# Fitting a helical minibinder to Citrobacter IscR

A site built from helices and loops poses a mixed chemical problem. A binder has to shield nonpolar side chains from water without crowding them, while any charged group or backbone amide it covers needs a partner to replace the water it loses. Here the site belongs to the HTH-type transcriptional regulator IscR from Citrobacter, and the candidates are a ranked series of variants of a 79-residue minibinder. All structures and binding outcomes here are computed predictions, and none comes from an assay.

Target sequence: MNISDKHSVAMDLLASISEGRISLGTVAEQKGVSLSSLEHLAAALRRGGMVRSTRGPGGGYELTRPLSEIKLVELLKTVGMNEQGHKSVLFKAILHNLGGVTVAQALTTANS

Starting binder sequence: SPETPAQRKYREAVEEAQNLMAKVLLAAKDPEEFDDEDLEFLADTLKLLEKDPSDSPEIIEALEKFNAKLREIYEKAVA

In silico complex, binder last:
Amino acid sequence: MNISDKHSVAMDLLASISEGRISLGTVAEQKGVSLSSLEHLAAALRRGGMVRSTRGPGGGYELTRPLSEIKLVELLKTVGMNEQGHKSVLFKAILHNLGGVTVAQALTTANS
Amino acid sequence: SPETPAQRKYREAVEEAQNLMAKVLLAAKDPEEFDDEDLEFLADTLKLLEKDPSDSPEIIEALEKFNAKLREIYEKAVA
Repeated sequence: MNISDKHSVAMDLLASISEGRISLGTVAEQKGVSLSSLEHLAAALRRGGMVRSTRGPGGGYELTRPLSEIKLVELLKTVGMNEQGHKSVLFKAILHNLGGVTVAQALTTANS
Repeated sequence: SPETPAQRKYREAVEEAQNLMAKVLLAAKDPEEFDDEDLEFLADTLKLLEKDPSDSPEIIEALEKFNAKLREIYEKAVA
């Protein structure tokens, strides 16, 4: 998985979860991504404190805080990025300069 | 609180740069697809902006060129 693909999937996952508690199976079906990829990303997001899971019937994933309170830099670092190659220098510089751009802002900017 | 026109222009250009950088990062499927000349220009400009975070006309012009290049890259990525 290249850096852009998994970050895009993570953004889609957070956007889906932001609408309310949802299972990864439902997200996989809706977005056309593999369930195993979502399970890996959801585990990382849970370890990073951005989502929590609830077991049992009616369970699924939900946000621990609004997308407007999750910084994009925080998400990108949690999911990880490829640090090899000369082009990683630009990505690190961009990450350093994103400031307070939130996941909510990035989703609005990406769709408009 | 009152900011000068130059301060407003700088702040808005920085906000635009941050949004465009996010759009480019999220739209790019493979970092190796970026043109090396574009990458060098963007990296050099970021170094300048970090070194001199001022609302001087020179810095605002550099931000505007930076934003124009990011917009160009984004448009090609989503085409």

Each design is built on and compared with the parent, meaning the best binder so far. Mutations are always in the binder, and target residues are labelled as IscR's or the target's. The starting binder cannot be placed reliably on IscR, so it has no contacts that can be trusted.

## Design 1: Asp36 to Pro

Changing Asp36 to Pro in helix 2 is predicted to be deleterious. Proline removes both a negative charge and a backbone hydrogen bond donor, and it restricts the backbone. Any of these could matter, but neither version docks convincingly enough to tell.

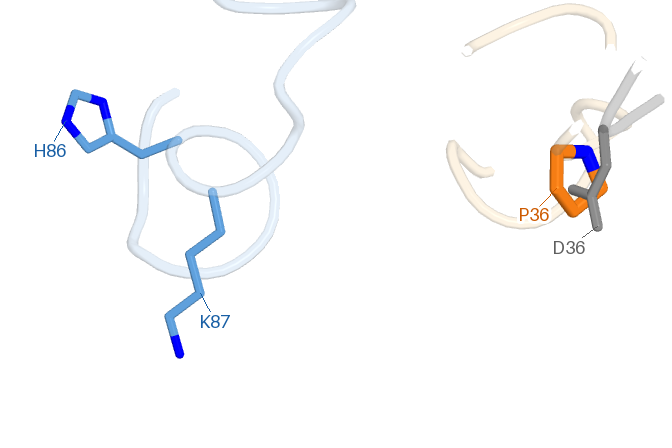
Asp36 to Pro, with the old side chain in gray, the new one in orange, and target His86 and Lys87 in blue. In every panel, a dashed line is a polar contact in that particular model; the text goes by what most predictions agree on, which may be fewer bonds.

## Design 2: Leu46 to Lys

Leu46 to Lys, further along helix 2, is predicted to be deleterious. Lysine suits a helix, but its charged tip is costly to bury where a leucine might sit comfortably. With no dependable binding geometry, that explanation remains a guess.

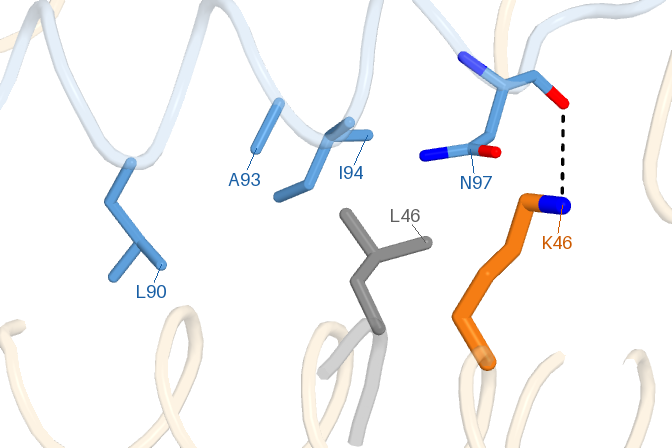
Leu46 to Lys, shown with target Leu90, Ala93, Ile94 and Asn97.

## Design 3: Met21 to Tyr and Leu39 to Tyr

Together, Met21 to Tyr in helix 1 and Leu39 to Tyr in helix 2 are predicted to be deleterious. Both put a broad, rigid ring in place of a more adaptable nonpolar side chain. The binder's placement stays uncertain, and the two effects cannot be separated.

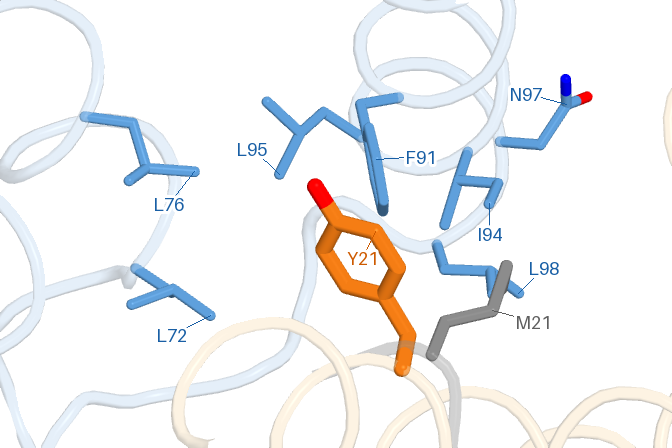
Met21 to Tyr, with target residues including Phe91, Ile94, Asn97 and Leu98.

## Design 4: Pro31 to Tyr

For Pro31 to Tyr, in the loop between helices 1 and 2, the predicted effect is neutral. Freeing the backbone and adding an aromatic ring does not produce a well-defined complex, and the starting binder remains the parent.

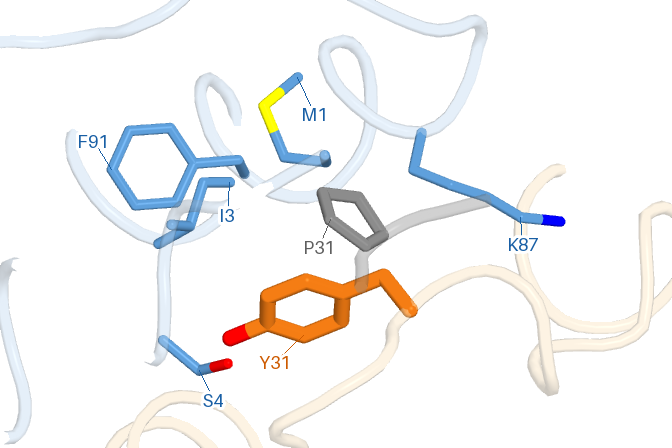
Pro31 to Tyr, shown with target Met1, Ile3, Ser4, Lys87 and Phe91.

## Design 5: Leu46 to Tyr

Mutating Leu46 to Tyr is predicted to be deleterious. A charged chain and an aromatic ring have now both fared worse than leucine at this helix 2 position, which suggests a preference for a medium-sized aliphatic group. There are no reliable contacts to confirm it.

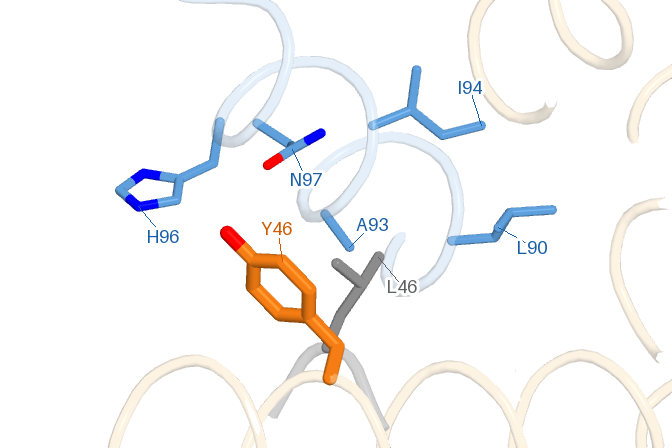
Leu46 to Tyr, with target Leu90, Ala93, Ile94, His96 and Asn97.

## Design 6: Asn19 to Tyr and Met21 to Lys

Pairing Asn19 to Tyr with Met21 to Lys, both in helix 1, is predicted to be deleterious. The complex is still poorly defined. Both designs that replace Met21 fall behind the parent, but each carries another mutation, so the methionine's importance is only a possibility.

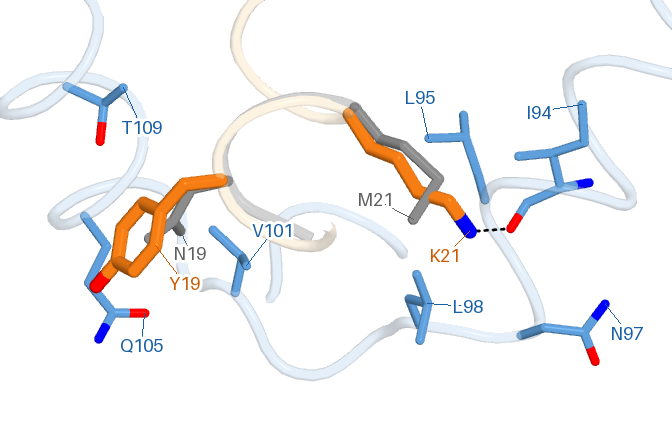
Asn19 to Tyr and Met21 to Lys, with target residues including Ile94, Asn97, Val101 and Thr109.

## Design 7: Ala28 to Asn and Pro31 to Gln

The loop mutations Ala28 to Asn and Pro31 to Gln are predicted to be neutral as a pair. The new amides could form hydrogen bonds, yet the binder still finds no clear seat on IscR. Neither mutation is kept.

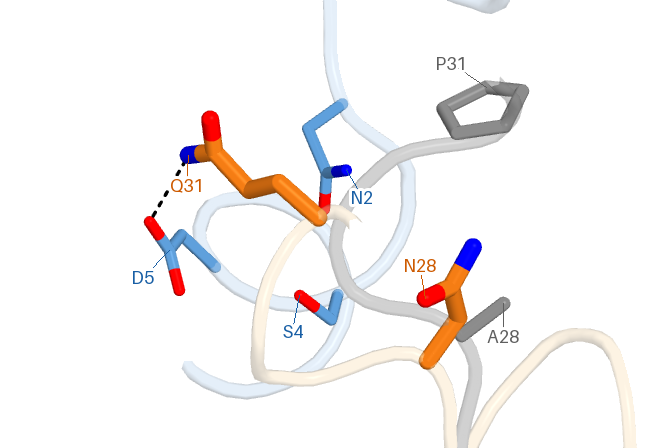
Ala28 to Asn and Pro31 to Gln, with the parent superimposed on the new pose and target Asn2, Ser4 and Asp5 drawn.

## Design 8: Leu26 to Pro and Glu50 to Ile

Combining Leu26 to Pro in helix 1 with Glu50 to Ile in helix 2 is predicted to be deleterious. Proline tends to disrupt helices, and isoleucine cannot make glutamate's polar interactions. Either may contribute, and the uncertain docking leaves the question open.

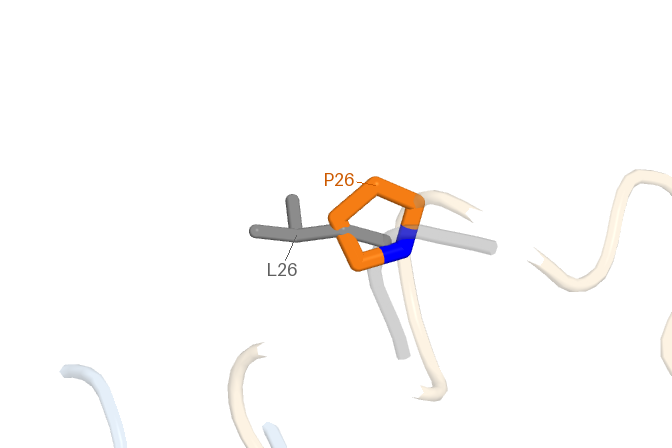
Leu26 to Pro, with the parent superimposed on the new pose and no target residue near enough to draw.

## Design 9: Ala28 to Val

Ala28 to Val, in the loop, is predicted to be beneficial. The binder now takes up a defined position, with Val28 resting against the ring of IscR Phe91. Valine's extra methyl groups plausibly reach that nonpolar surface while adding little flexibility. This design becomes the parent.

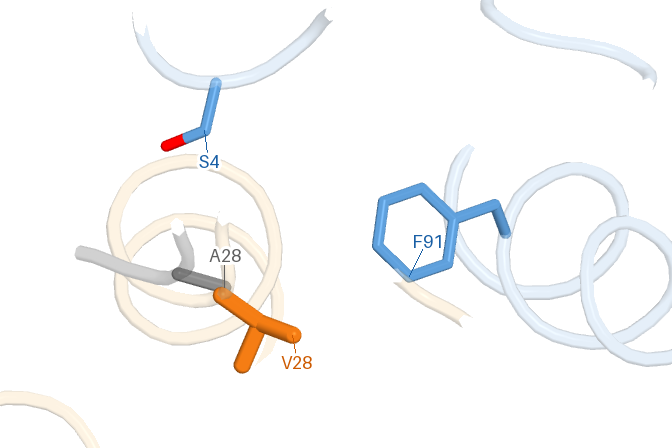
Ala28 to Val, shown with target Ser4 and Phe91.

## Design 10: Phe34 to Val

Changing Phe34 to Val is predicted to be strongly deleterious. In the parent, this loop residue lies against IscR Leu90 and Phe91, while its backbone hydrogen bonds to target Lys87. With valine, the binder loses its defined placement. Valine has the same backbone groups, so the likelier cause is the packing lost when the ring is removed from this parent.

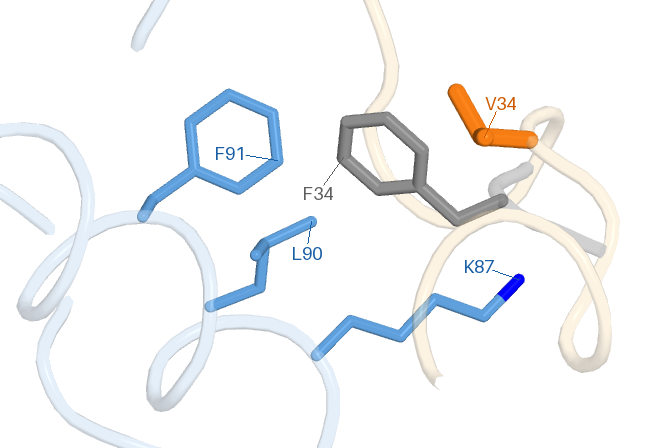
Phe34 to Val, with target Lys87, Leu90 and Phe91.

## Design 11: Val28 to Met

The prediction for Val28 to Met is deleterious. Valine sits against IscR Phe91, whereas the methionine variant has no trustworthy binding mode. Hydrophobicity alone seems insufficient here: alanine may be too short, asparagine too polar, and methionine too long and mobile. Val28 stays.

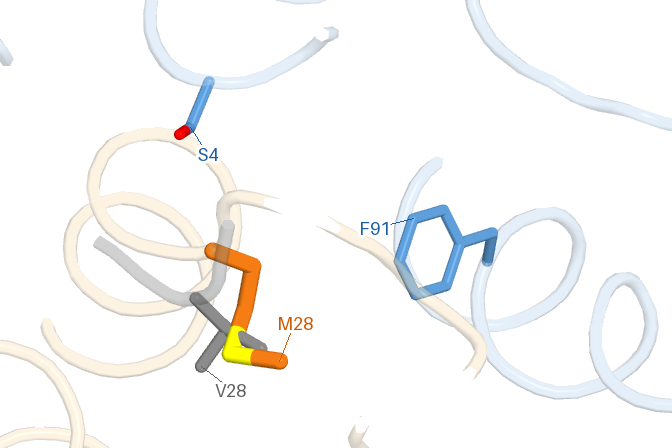
Val28 to Met, shown with target Ser4 and Phe91.

## Design 12: Gln18 to Ala

Trimming Gln18 to Ala in helix 1 is predicted to be strongly deleterious. The glutamine leans on IscR Leu98, and without it the whole complex becomes uncertain. Although glutamine is classed as polar, its methylene groups can cover a leucine, and alanine probably lacks the reach to do so.

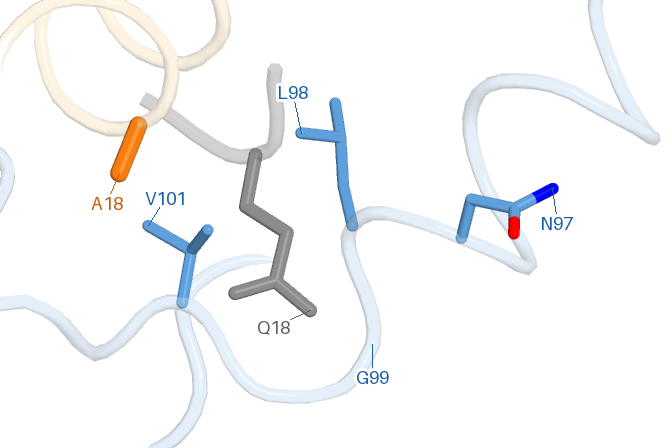
Gln18 to Ala, with target Asn97, Leu98, Gly99 and Val101.

## Design 13: Ala43 to Met

Ala43 to Met, in helix 2, is predicted to be strongly beneficial. Alanine only grazes IscR Leu90, while methionine spreads across target Val89, Leu90 and Ala93. A long, flexible nonpolar chain appears well suited to filling the space over this stretch of target helix. Met43 joins Val28 in the new parent.

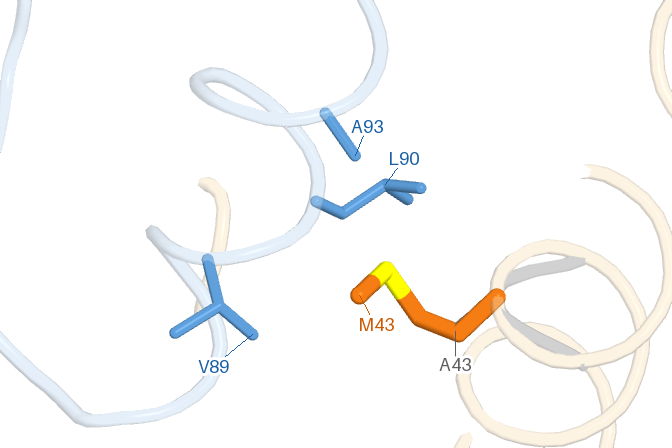
Ala43 to Met, shown with target Val89, Leu90 and Ala93.

## Design 14: Glu32 to Trp

In the loop, Glu32 to Trp is predicted to be strongly deleterious. The glutamate nestles against IscR Gly85 and Lys87 and hydrogen bonds to the backbone of target His86 and Lys87. The tryptophan variant cannot be positioned reliably. A carboxylate is a good acceptor for backbone NH groups, a role that a bulky indole presumably cannot take over.

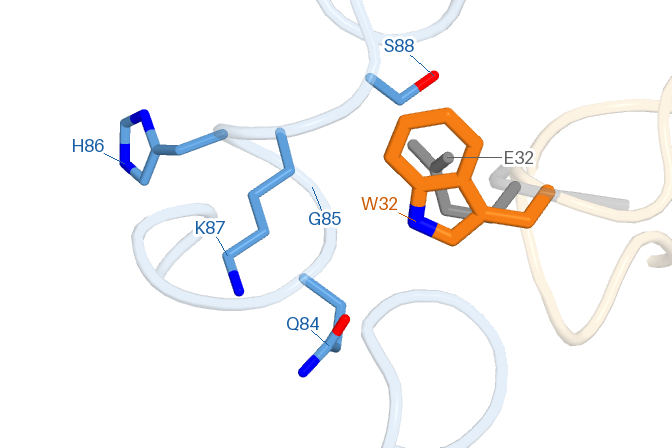
Glu32 to Trp, with the target segment from Gln84 to Ser88.

## Design 15: Phe34 to Val and Leu39 to Ala

Made together, Phe34 to Val in the loop and Leu39 to Ala in helix 2 are predicted to be beneficial. Both positions give up contact with IscR Leu90. Val34 retains the backbone hydrogen bond to target Lys87 and the contact with target Phe91, and Ala39 still touches that lysine. The gains come in helix 1, where binder Val24 now meets IscR Phe91 and binder Leu25 meets IscR Leu95 and Leu98.

The smaller side chains may let helix 1 settle more snugly on the target. Phe34 to Val alone is strongly deleterious in the prediction for design 10, so its effect seems to depend on its surroundings. Ala39 cannot take sole credit, because it is not tested alone and Met43 is also absent from that earlier design. Both mutations are carried forward.

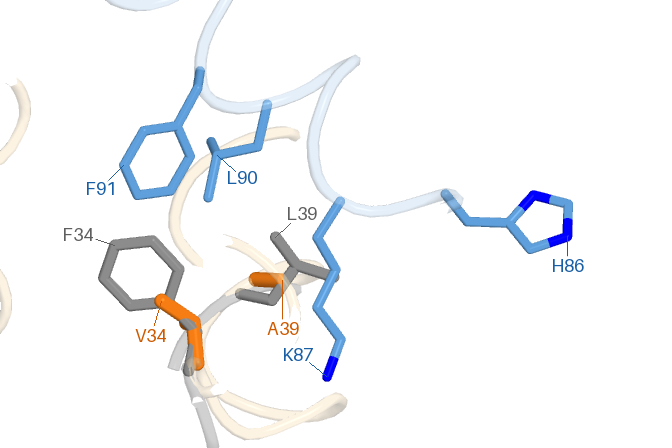
Phe34 to Val and Leu39 to Ala, with target His86, Lys87, Leu90 and Phe91.

## Design 16: Leu26 to Phe and Met43 to Arg

The combination of Leu26 to Phe in helix 1 and Met43 to Arg in helix 2 is predicted to be strongly deleterious. Phe26 keeps leucine's contacts with IscR Met11 and Leu72 and adds target His7 and Ser8. Arg43 touches only target Val89, leaving behind target Leu90 and Ala93, which Met43 covers in the parent. Binder Lys23 also loses its hydrogen bond to the backbone of IscR Thr109, and binder Leu25 parts from IscR Leu95 and Leu98.

Arginine's charge may suit the nonpolar patch poorly, or the larger ring may displace helix 1. This pair cannot distinguish the two, and the parent is retained.

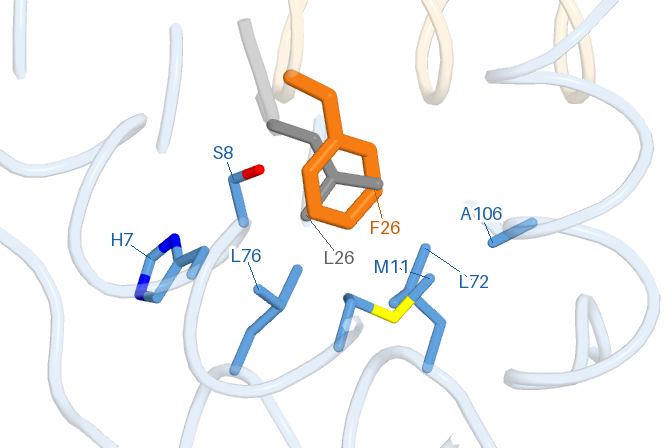
Leu26 to Phe, with target residues including His7, Ser8, Met11 and Leu72.

## Design 17: Gln18 to Ala and Asn19 to Arg

Gln18 to Ala with Asn19 to Arg, neighbours in helix 1, is predicted to be deleterious. Where Gln18 rests firmly on IscR Leu98, Ala18 merely brushes target Leu98 and Val101. Asn19 lightly touches target Val101 and Thr109, while Arg19 finds no lasting partner. The hydrogen bond from binder Lys23 to the IscR Thr109 backbone disappears too. Design 12 suggests that shortening Gln18 is part of the cost, though the arginine's share is unknown. Neither mutation is kept.

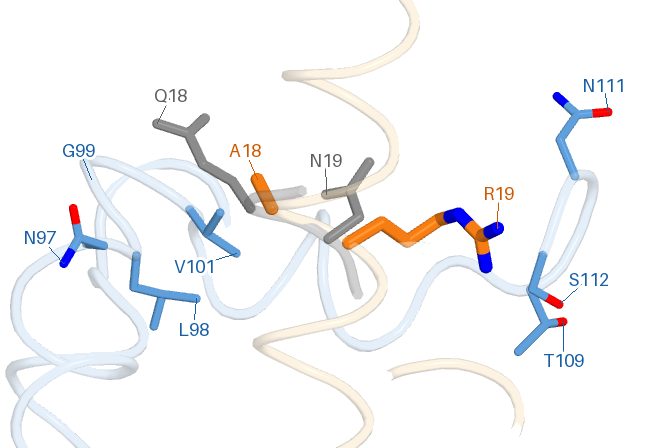
Gln18 to Ala and Asn19 to Arg, with target residues including Leu98, Val101 and Thr109.

## The best design and what IscR wants from a binder

Design 15 is the best overall, with a large predicted advantage over the start. It carries Ala28 to Val, Phe34 to Val, Leu39 to Ala and Ala43 to Met, and its modelled interface is well defined.

Final binder sequence: SPETPAQRKYREAVEEAQNLMAKVLLAVKDPEEVDDEDAEFLMDTLKLLEKDPSDSPEIIEALEKFNAKLREIYEKAVA

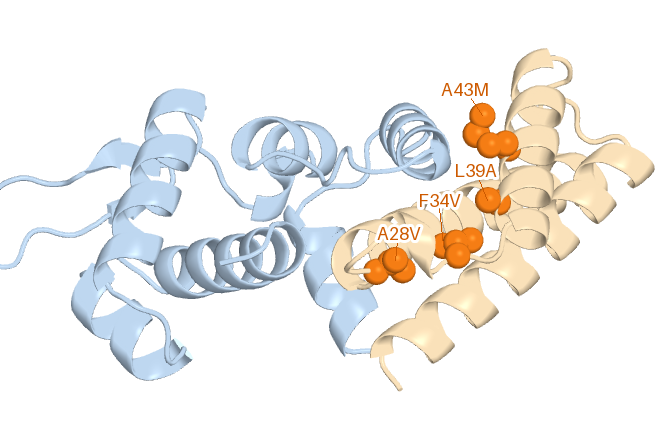
The final complex, with IscR in pale blue, the binder in pale orange, and side chains that differ from the start as orange spheres.

The predictions favor a largely aliphatic surface against the target helix running from Leu90 toward Leu98. Binder Val24, Leu25, Val28, Pro31 and Val34 surround IscR Phe91, with Leu25 also reaching target Leu76, Ile94, Leu95 and Leu98. Binder Leu42, Met43 and Leu46 together cover target Leu90 and Ala93. Binder Met21 lies on target Ile94, and binder Leu26 on target Met11 and Leu72.

Size matters position by position. The predictions favor a compact valine at binder position 28, a long nonpolar chain at 43, and the reach of glutamine at 18. Smaller residues at 34 and 39 are favored as a pair in the presence of Met43.

Polar partners complete the modelled interface. Binder Glu32 hydrogen bonds to the backbone of IscR His86 and Lys87, and binder Asp36 forms a salt bridge with that lysine. Binder Glu50 hydrogen bonds to target Asn97, and binder Lys23 to the backbone of target Thr109.

On the binder, the predictions argue against alanine at 18, methionine at 28, tryptophan at 32, proline at 36, lysine or tyrosine at 46, and valine at 34 without the accompanying helix 2 changes. Replacing Met21, Leu26 or Met43 also looks unfavorable, although that evidence comes only from paired mutations.